The target is transcription elongation factor 1 homolog from Arachis.

Target sequence: MGKRKSRKKTAAPKKKREKLETVFSCPFCNHENSVECHICDGFSDMKNMIGELACRICQESFSTAITALSEPIDIYSEWIDECERVNKLEEEGEEA

Starting nanobody, numbered sequentially: EVQLVESGGGLVQAGESLRLSCAASGSISSFSSMGWYRQPPGKQREGVAAIYSNGLTEYAESVKGRFAISKANAKNTVYLQMNSLRPEDTAVYYCKVEKSFIEYWGQGTQVTVSS

Folding the sequences together gives this model.
Amino acid sequence: MGKRKSRKKTAAPKKKREKLETVFSCPFCNHENSVECHICDGFSDMKNMIGELACRICQESFSTAITALSEPIDIYSEWIDECERVNKLEEEGEEA
Amino acid sequence: EVQLVESGGGLVQAGESLRLSCAASGSISSFSSMGWYRQPPGKQREGVAAIYSNGLTEYAESVKGRFAISKANAKNTVYLQMNSLRPEDTAVYYCKVEKSFIEYWGQGTQVTVSS
Repeated sequence: MGKRKSRKKTAAPKKKREKLETVFSCPFCNHENSVECHICDGFSDMKNMIGELACRICQESFSTAITALSEPIDIYSEWIDECERVNKLEEEGEEA
Repeated sequence: EVQLVESGGGLVQAGESLRLSCAASGSISSFSSMGWYRQPPGKQREGVAAIYSNGLTEYAESVKGRFAISKANAKNTVYLQMNSLRPEDTAVYYCKVEKSFIEYWGQGTQVTVSS
């Protein structure tokens, strides 16, 4: 590569990330056992934790704040609810 | 593939406000998170604000009560409202989004706050 550093290089601290085992099907593509769940620190070092889900097949994804009592199924349920909310908005059109 | 375009930066006086915008291209309804980072002169990039899929938000302590992050899903755009700006808020502000555990970054927009 070139001698100069690219401006696209990031200096941000590395984000701690932990993968949790799941058995969820993707709500978009219906592939079984396709959803990965990761737990990571929030953007700051406060006590907040973030749960992230993504399908490794179609790459649809979701995130939400979680607590120490949250389990992967809780995060998945929120994703399903969000999908239903978005689908209702599309059926009604651009409802404000 | 996600491309991000930031706008709204500039030079302002202390106590004034700015609103940054980050417009995403492509099909982006599936972003897991979106946020703003900043890099002050001669310092490392640091987190400022984030918004998650369900609308929850997170802020650095130094900006709580002054900055507000929001999104307009129909416009594929995330915003950072910056009120009561201070000279120490001077930095290049970067938009970041995350999709499928991959981070995408904008080119940055300069915000300069003079005393």

Every structure and every effect on binding described here comes from computation, not experiment.

The first mutant is Tyr52Phe/Leu56Asn/Glu98Tyr. In the nanobody's CDR2, Tyr52 rests on the target's Ile50 and Ser63, and Leu56 grazes its Thr64 and Ala65. Glu98, in CDR3, forms salt bridges with target Lys15 and Arg17 but lies near the like-charged target Glu52. The combination is expected to hurt binding. It yields no reliable model of the complex, though losing the salt bridges is a plausible cost. The starting design remains the template for further swaps.

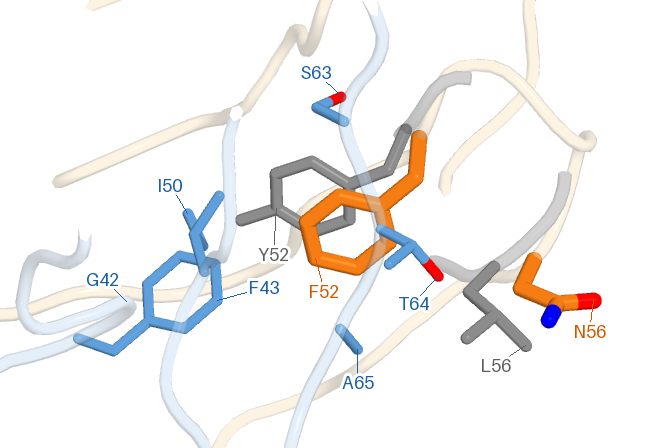
Tyr52Phe and Leu56Asn near target Ile50, Ser63, Thr64 and Ala65, with old side chains gray, new ones orange and target residues blue. Dashes in these pictures mark polar contacts in a single prediction; the discussion ignores those that don't recur across predictions.

Tyr52Phe/Asn54Arg/Glu98Arg revisits two of those positions and replaces CDR2's Asn54, which hydrogen-bonds to target Thr64. Predicted binding is about the same, so the template stays. In a shifted pose, Phe52 keeps the tyrosine's contacts, while Arg54 retains the hydrogen bond and reaches target Phe62, Glu82 and, by a salt bridge, Glu78. Arg98 pairs with target Glu52. The new charge pairs may simply offset those lost.

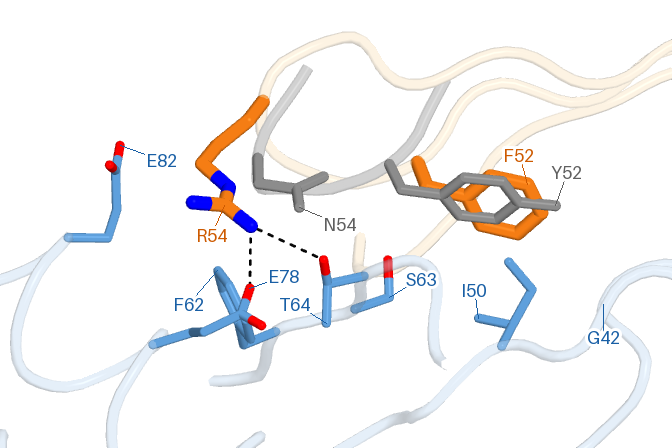
Asn54Arg and Tyr52Phe with target Ile50, Phe62, Thr64, Glu78 and Glu82.

Ser53Tyr/Asn54Arg/Glu58Asn lies wholly in CDR2. Besides Asn54, it replaces Ser53, which touches target Phe62 and hydrogen-bonds to the backbone of target Ser63, and Glu58, which lies against target Phe43 and Met46. These swaps are expected to hurt, and the binding mode becomes uncertain. A tyrosine may be too bulky where the backbones meet, but it is not tested alone.

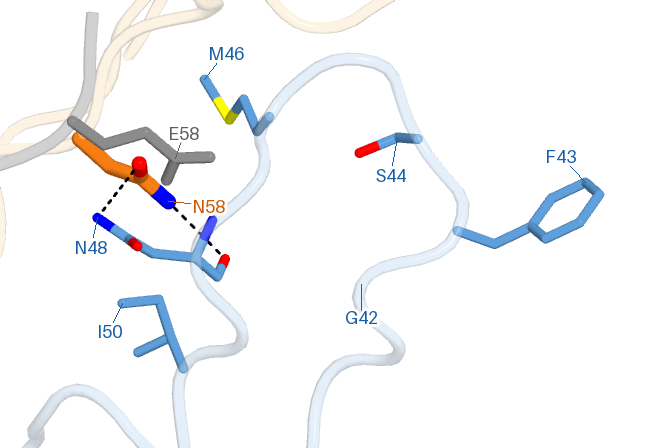
Glu58Asn beside target Phe43, Met46 and Asn48.

Tyr52Val, on its own, removes the ring that covers target Ile50 and Ser63. The swap is expected to hurt badly, and no dependable pose emerges. A short, branched valine probably cannot span the surface that an aromatic ring does.

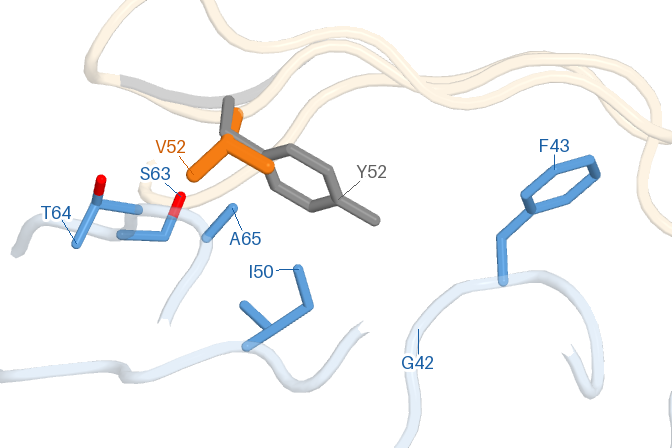
Tyr52Val, laid onto the template's pose, near target Ile50 and Ser63.

Ser100Ala alters a CDR3 serine that only brushes target Ala54, Cys55, Gln59 and Ser61. This is expected to help, and the mutant becomes the template. Ala100 settles against target Gln59. The serine's hydroxyl had no evident partner, so dropping it may spare the cost of shielding a polar group from water.

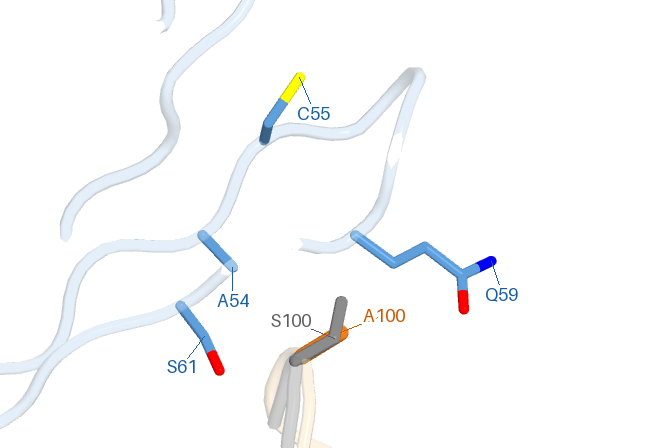
Ser100Ala among target Ala54, Cys55, Gln59 and Ser61.

Asn54Tyr comes next. In the new template, Asn54 touches target Phe62 and Thr64 and hydrogen-bonds to the latter. The swap is expected to hurt. Tyrosine contacts target Phe62 and Glu82 but loses the hydrogen bond, and small gains elsewhere apparently fail to compensate. Arginine kept that bond in the earlier neutral mutant, which also fits a need for a polar partner to Thr64.

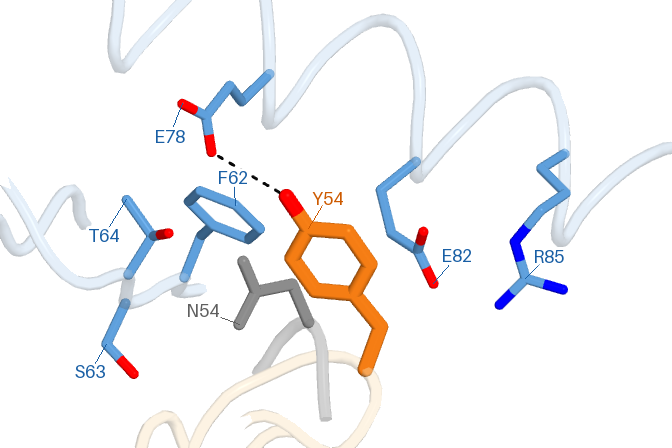
Asn54Tyr with target Phe62, Thr64, Glu78 and Glu82.

Asn54Arg/Leu56Ala/Phe101Leu changes Asn54 again, along with Leu56, now against target Ala65, and CDR3's Phe101, which lies across target Glu36, His38, Glu52, Leu53 and Ala54. Together they are expected to hurt severely. The nanobody cannot be placed with confidence, but Phe101 is a suspect, since leucine lacks its broad, flat face.

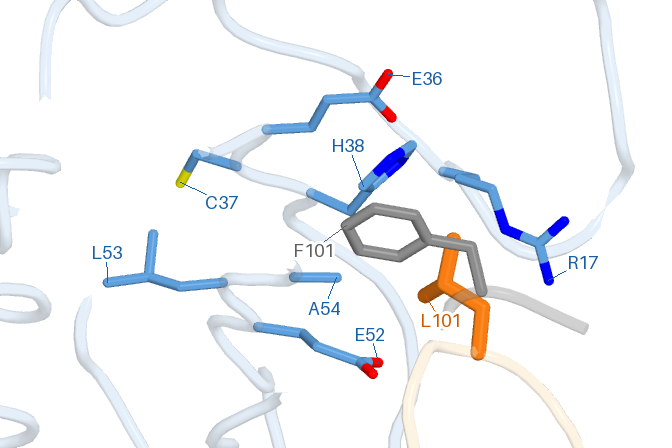
Phe101Leu over target Glu36, His38, Glu52, Leu53 and Ala54.

In Glu58Thr/Glu98Asn/Glu103Pro, the outgoing Glu58 now touches target Gly42 and Asn48 and hydrogen-bonds to the backbone of target Phe43. Glu98 holds its salt bridges, and CDR3's Glu103 skims target Lys15. This mutant is also expected to hurt greatly, with no trustworthy pose. It strips negative charge from beside the target's basic residues, and proline may distort the loop.

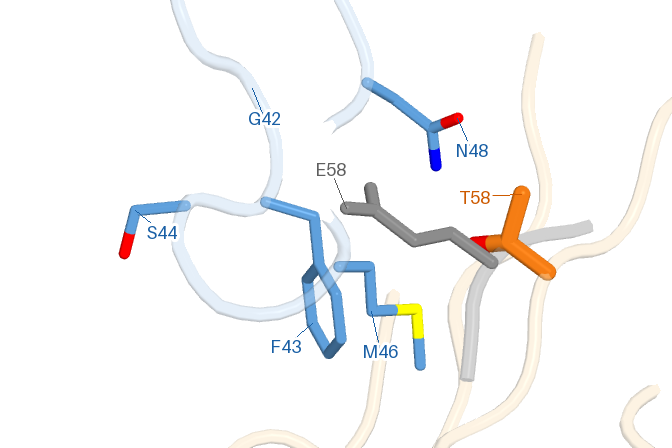
Glu58Thr near target Gly42, Phe43 and Asn48.

Ser32Gly/Ser53Asn/Phe101Leu touches all three CDRs. Ser32, in CDR1, lies against target Ser61 and Phe62 and, like Ser53, hydrogen-bonds to target Ser63, while Phe101 covers the patch around target His38. The set is expected to hurt. Its pose is unresolved, and either disturbing the serines or losing the ring could be responsible.

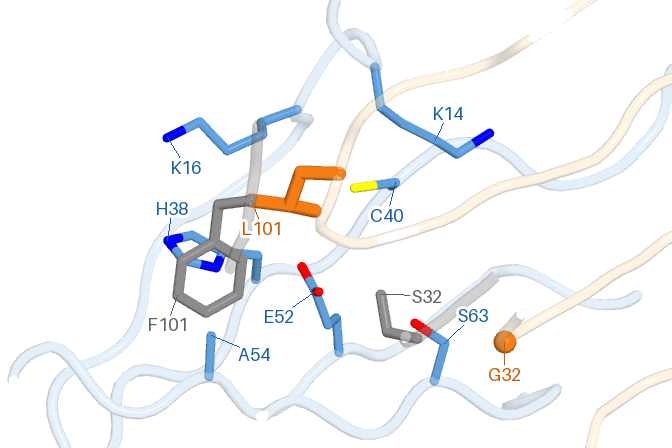
Phe101Leu and Ser32Gly with target His38, Glu52, Ala54 and Ser63.

Tyr52Phe/Glu98Arg/Glu103Asp replaces the tyrosine on target Ile50 and both glutamates near target Lys15. It is expected to hurt markedly and gives no credible complex. The first two swaps were tolerated alongside Asn54Arg on the earlier template, so the cost of reversing the charge at 98 may depend on its surroundings, or Asp103 may be at fault.

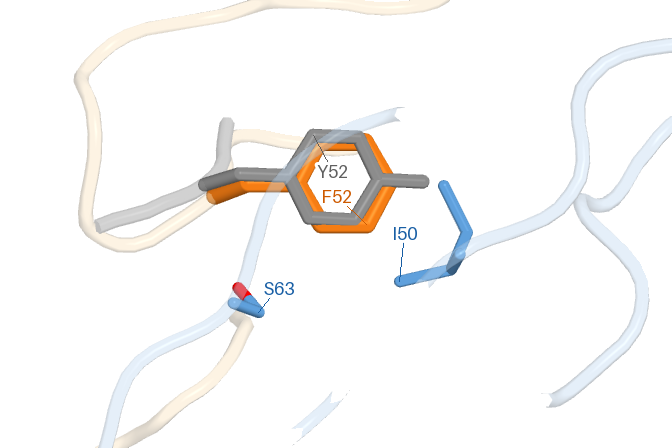
Tyr52Phe against target Ile50 and Ser63.

Leu56Ser/Glu98Ile/Lys99Pro removes the leucine on target Ala65, the salt-bridging Glu98, and a CDR3 lysine in faint contact with target Gln59 and Ser61. The swaps are expected to hurt substantially. No pose is reliable enough to say why, though isoleucine cannot pair with a charge and proline restricts the backbone.

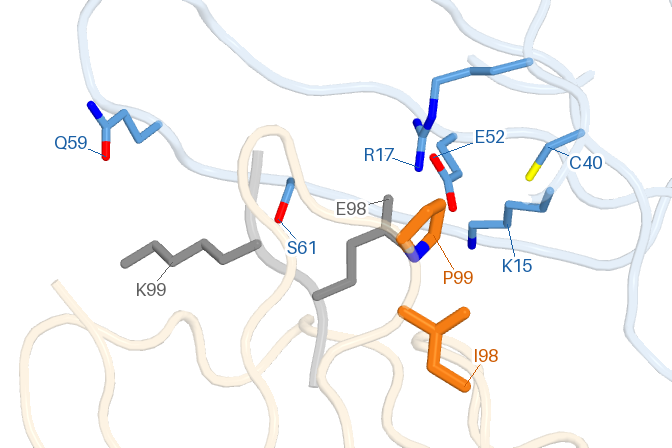
Glu98Ile and Lys99Pro, laid onto the template's pose, near target Lys15, Arg17, Gln59 and Ser61.

Glu58Arg reverses the charge beside the target's loop at Gly42 and Phe43. It is expected to make little difference and is not kept. Arg58 only grazes target Phe43, Asn48 and Ala65, while the nanobody's Trp105 picks up target Pro13. The glutamate's charge and hydrogen bond therefore seem dispensable.

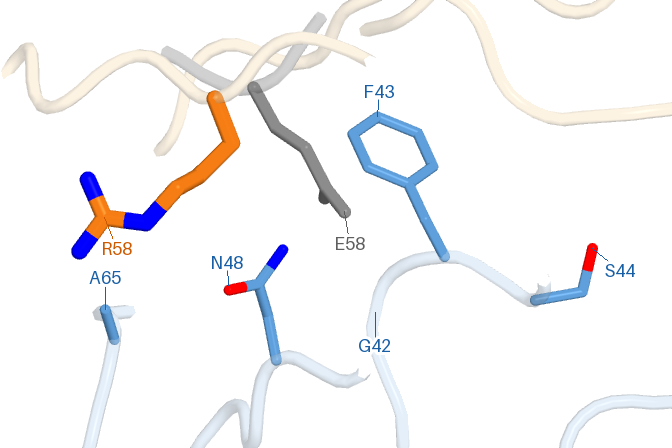
Glu58Arg near target Phe43, Asn48 and Ala65.

Tyr52Phe/Glu58Met/Lys99Arg changes that same glutamate, the ring on target Ile50, and the lysine loosely facing target Gln59. The trio is expected to help and becomes the template. As the pose shifts, Phe52 extends its contacts to target Thr64 and Ala65, Met58 lies against target Phe43, Asn48 and Ile50, and Arg99 hydrogen-bonds to the backbone of target Gln59. The nanobody's Glu103 gains a salt bridge to target Arg17, although Ser53 loses some contacts. Better nonpolar coverage of Phe43 and Ile50 is a likely contributor, but no swap can be credited alone.

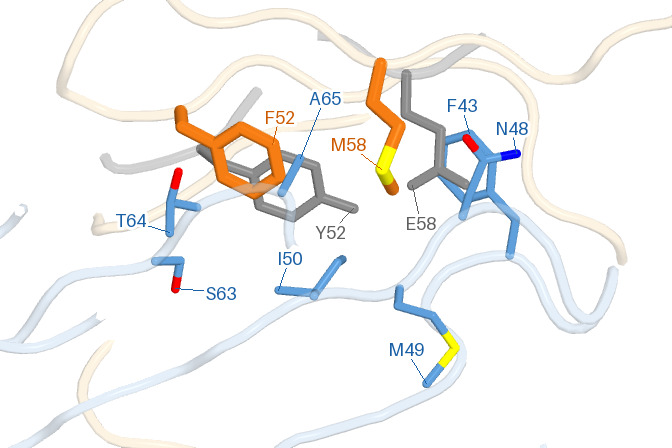
Glu58Met and Tyr52Phe with target Phe43, Asn48, Ile50, Thr64 and Ala65.

Met58Asn/Arg99His/Ala100Leu replaces that methionine and the two CDR3 residues on target Gln59, of which Ala100 also makes a backbone hydrogen bond to target Ser61. This is expected to hurt heavily, leaving the pose uncertain. Asparagine may cover the nonpolar patch poorly, and leucine may crowd the close fit at 100.

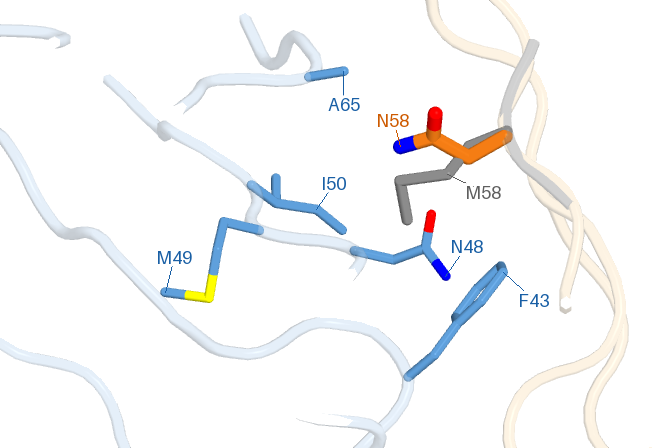
Met58Asn, laid onto the template's pose, near target Phe43, Asn48 and Ile50.

Ala50Gly/Tyr59Ile/Phe101Met alters CDR2's Ala50, which touches target Phe43, and Tyr59, which skirts target Phe43 and Asn48, plus the ring over target His38. The changes are expected to hurt a great deal. There is no dependable model to inspect, but as with leucine, losing the aromatic face at 101 may contribute.

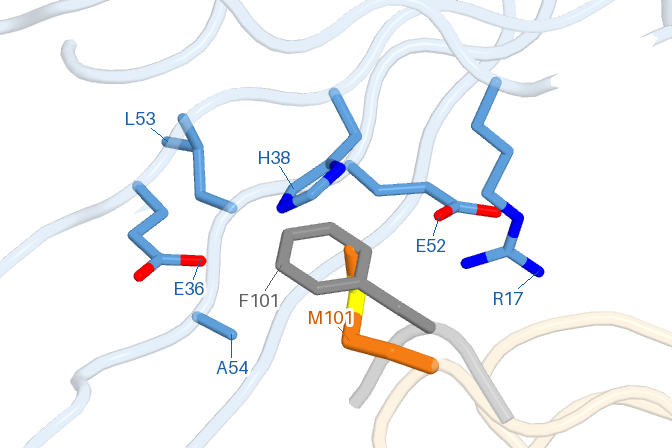
Phe101Met over target Glu36, His38, Glu52 and Ala54.

Phe52Met/Glu98Ala/Ala100Phe takes away the ring on target Ile50, the salt bridges to target Lys15 and Arg17, and the small side chain beside target Gln59. It is expected to hurt sharply, again without a settled pose. Each swap echoes an earlier setback: a nonaromatic residue at 52, an uncharged one at 98 and a bulky one at 100.

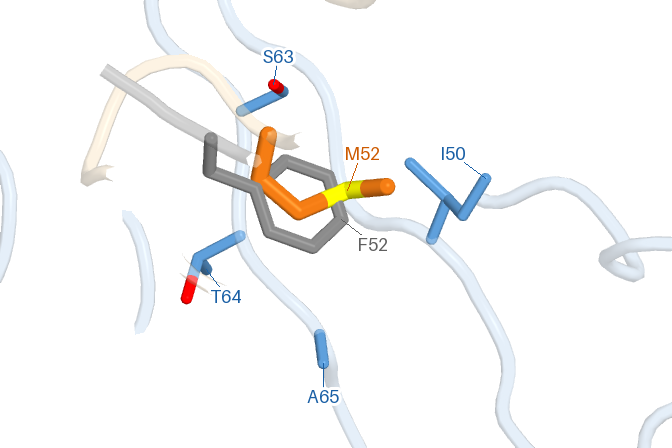
Phe52Met near target Ile50, Ser63, Thr64 and Ala65.

Ser33Glu/Met34Ile/Leu56Gly changes CDR1's Ser33, which lightly touches target Ser63, and Met34, which has no lasting target contact, together with Leu56 on target Ala65. The mutant is expected to help and is kept. Its own contacts do not explain this: Ile34 and Gly56 make no steady ones, and Glu33 sits near the like-charged target Glu52. The effect may be indirect, as Ser32 and Ser53 regain backbone hydrogen bonds to target Ser63 and Ser53 returns to target Phe62, while a few other contacts lapse.

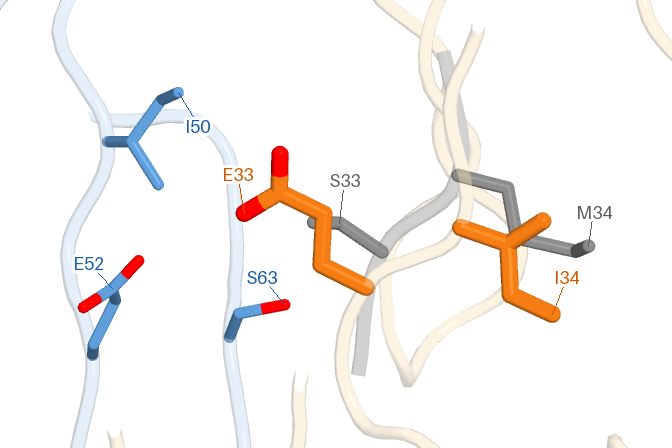
Ser33Glu and Met34Ile with target Ile50, Glu52 and Ser63.

The best design carries Ser33Glu/Met34Ile/Tyr52Phe/Leu56Gly/Glu58Met/Lys99Arg/Ser100Ala. It is predicted to bind far better than the start, with moderate confidence in the modelled interface.

Final sequence: EVQLVESGGGLVQAGESLRLSCAASGSISSFSEIGWYRQPPGKQREGVAAIFSNGGTMYAESVKGRFAISKANAKNTVYLQMNSLRPEDTAVYYCKVERAFIEYWGQGTQVTVSS

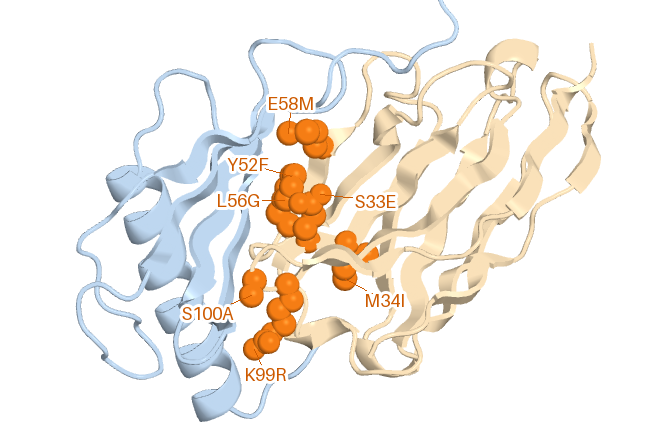
The final complex, with the target pale blue, the nanobody pale orange and the side chains that differ from the start as orange spheres.

The predictions favor a binder that lies close along the target's strand from Ser61 to Ala65, with small serines at nanobody positions 32 and 53 hydrogen-bonding to target Ser63 and a polar residue such as Asn54 engaging target Thr64. Next to this, the target's Phe43 and Ile50 suit nonpolar cover from an aromatic ring at 52, methionine at 58, and the nanobody's Ala50 and Tyr37.

In CDR3, the models favor Phe101 across the target's His38 patch, a small alanine at 100 against target Gln59, and Arg99 reaching target Gln59 and Glu60. Glutamates at 98 and 103 pair with target Arg17.

The clearest things to avoid are valine at 52 and tyrosine at 54, each predicted to hurt on its own. Bulk at 53 or 100, a nonaromatic residue at 101, an uncharged residue at 98 and prolines in CDR3 also look unfavorable, though that evidence comes only from combined swaps.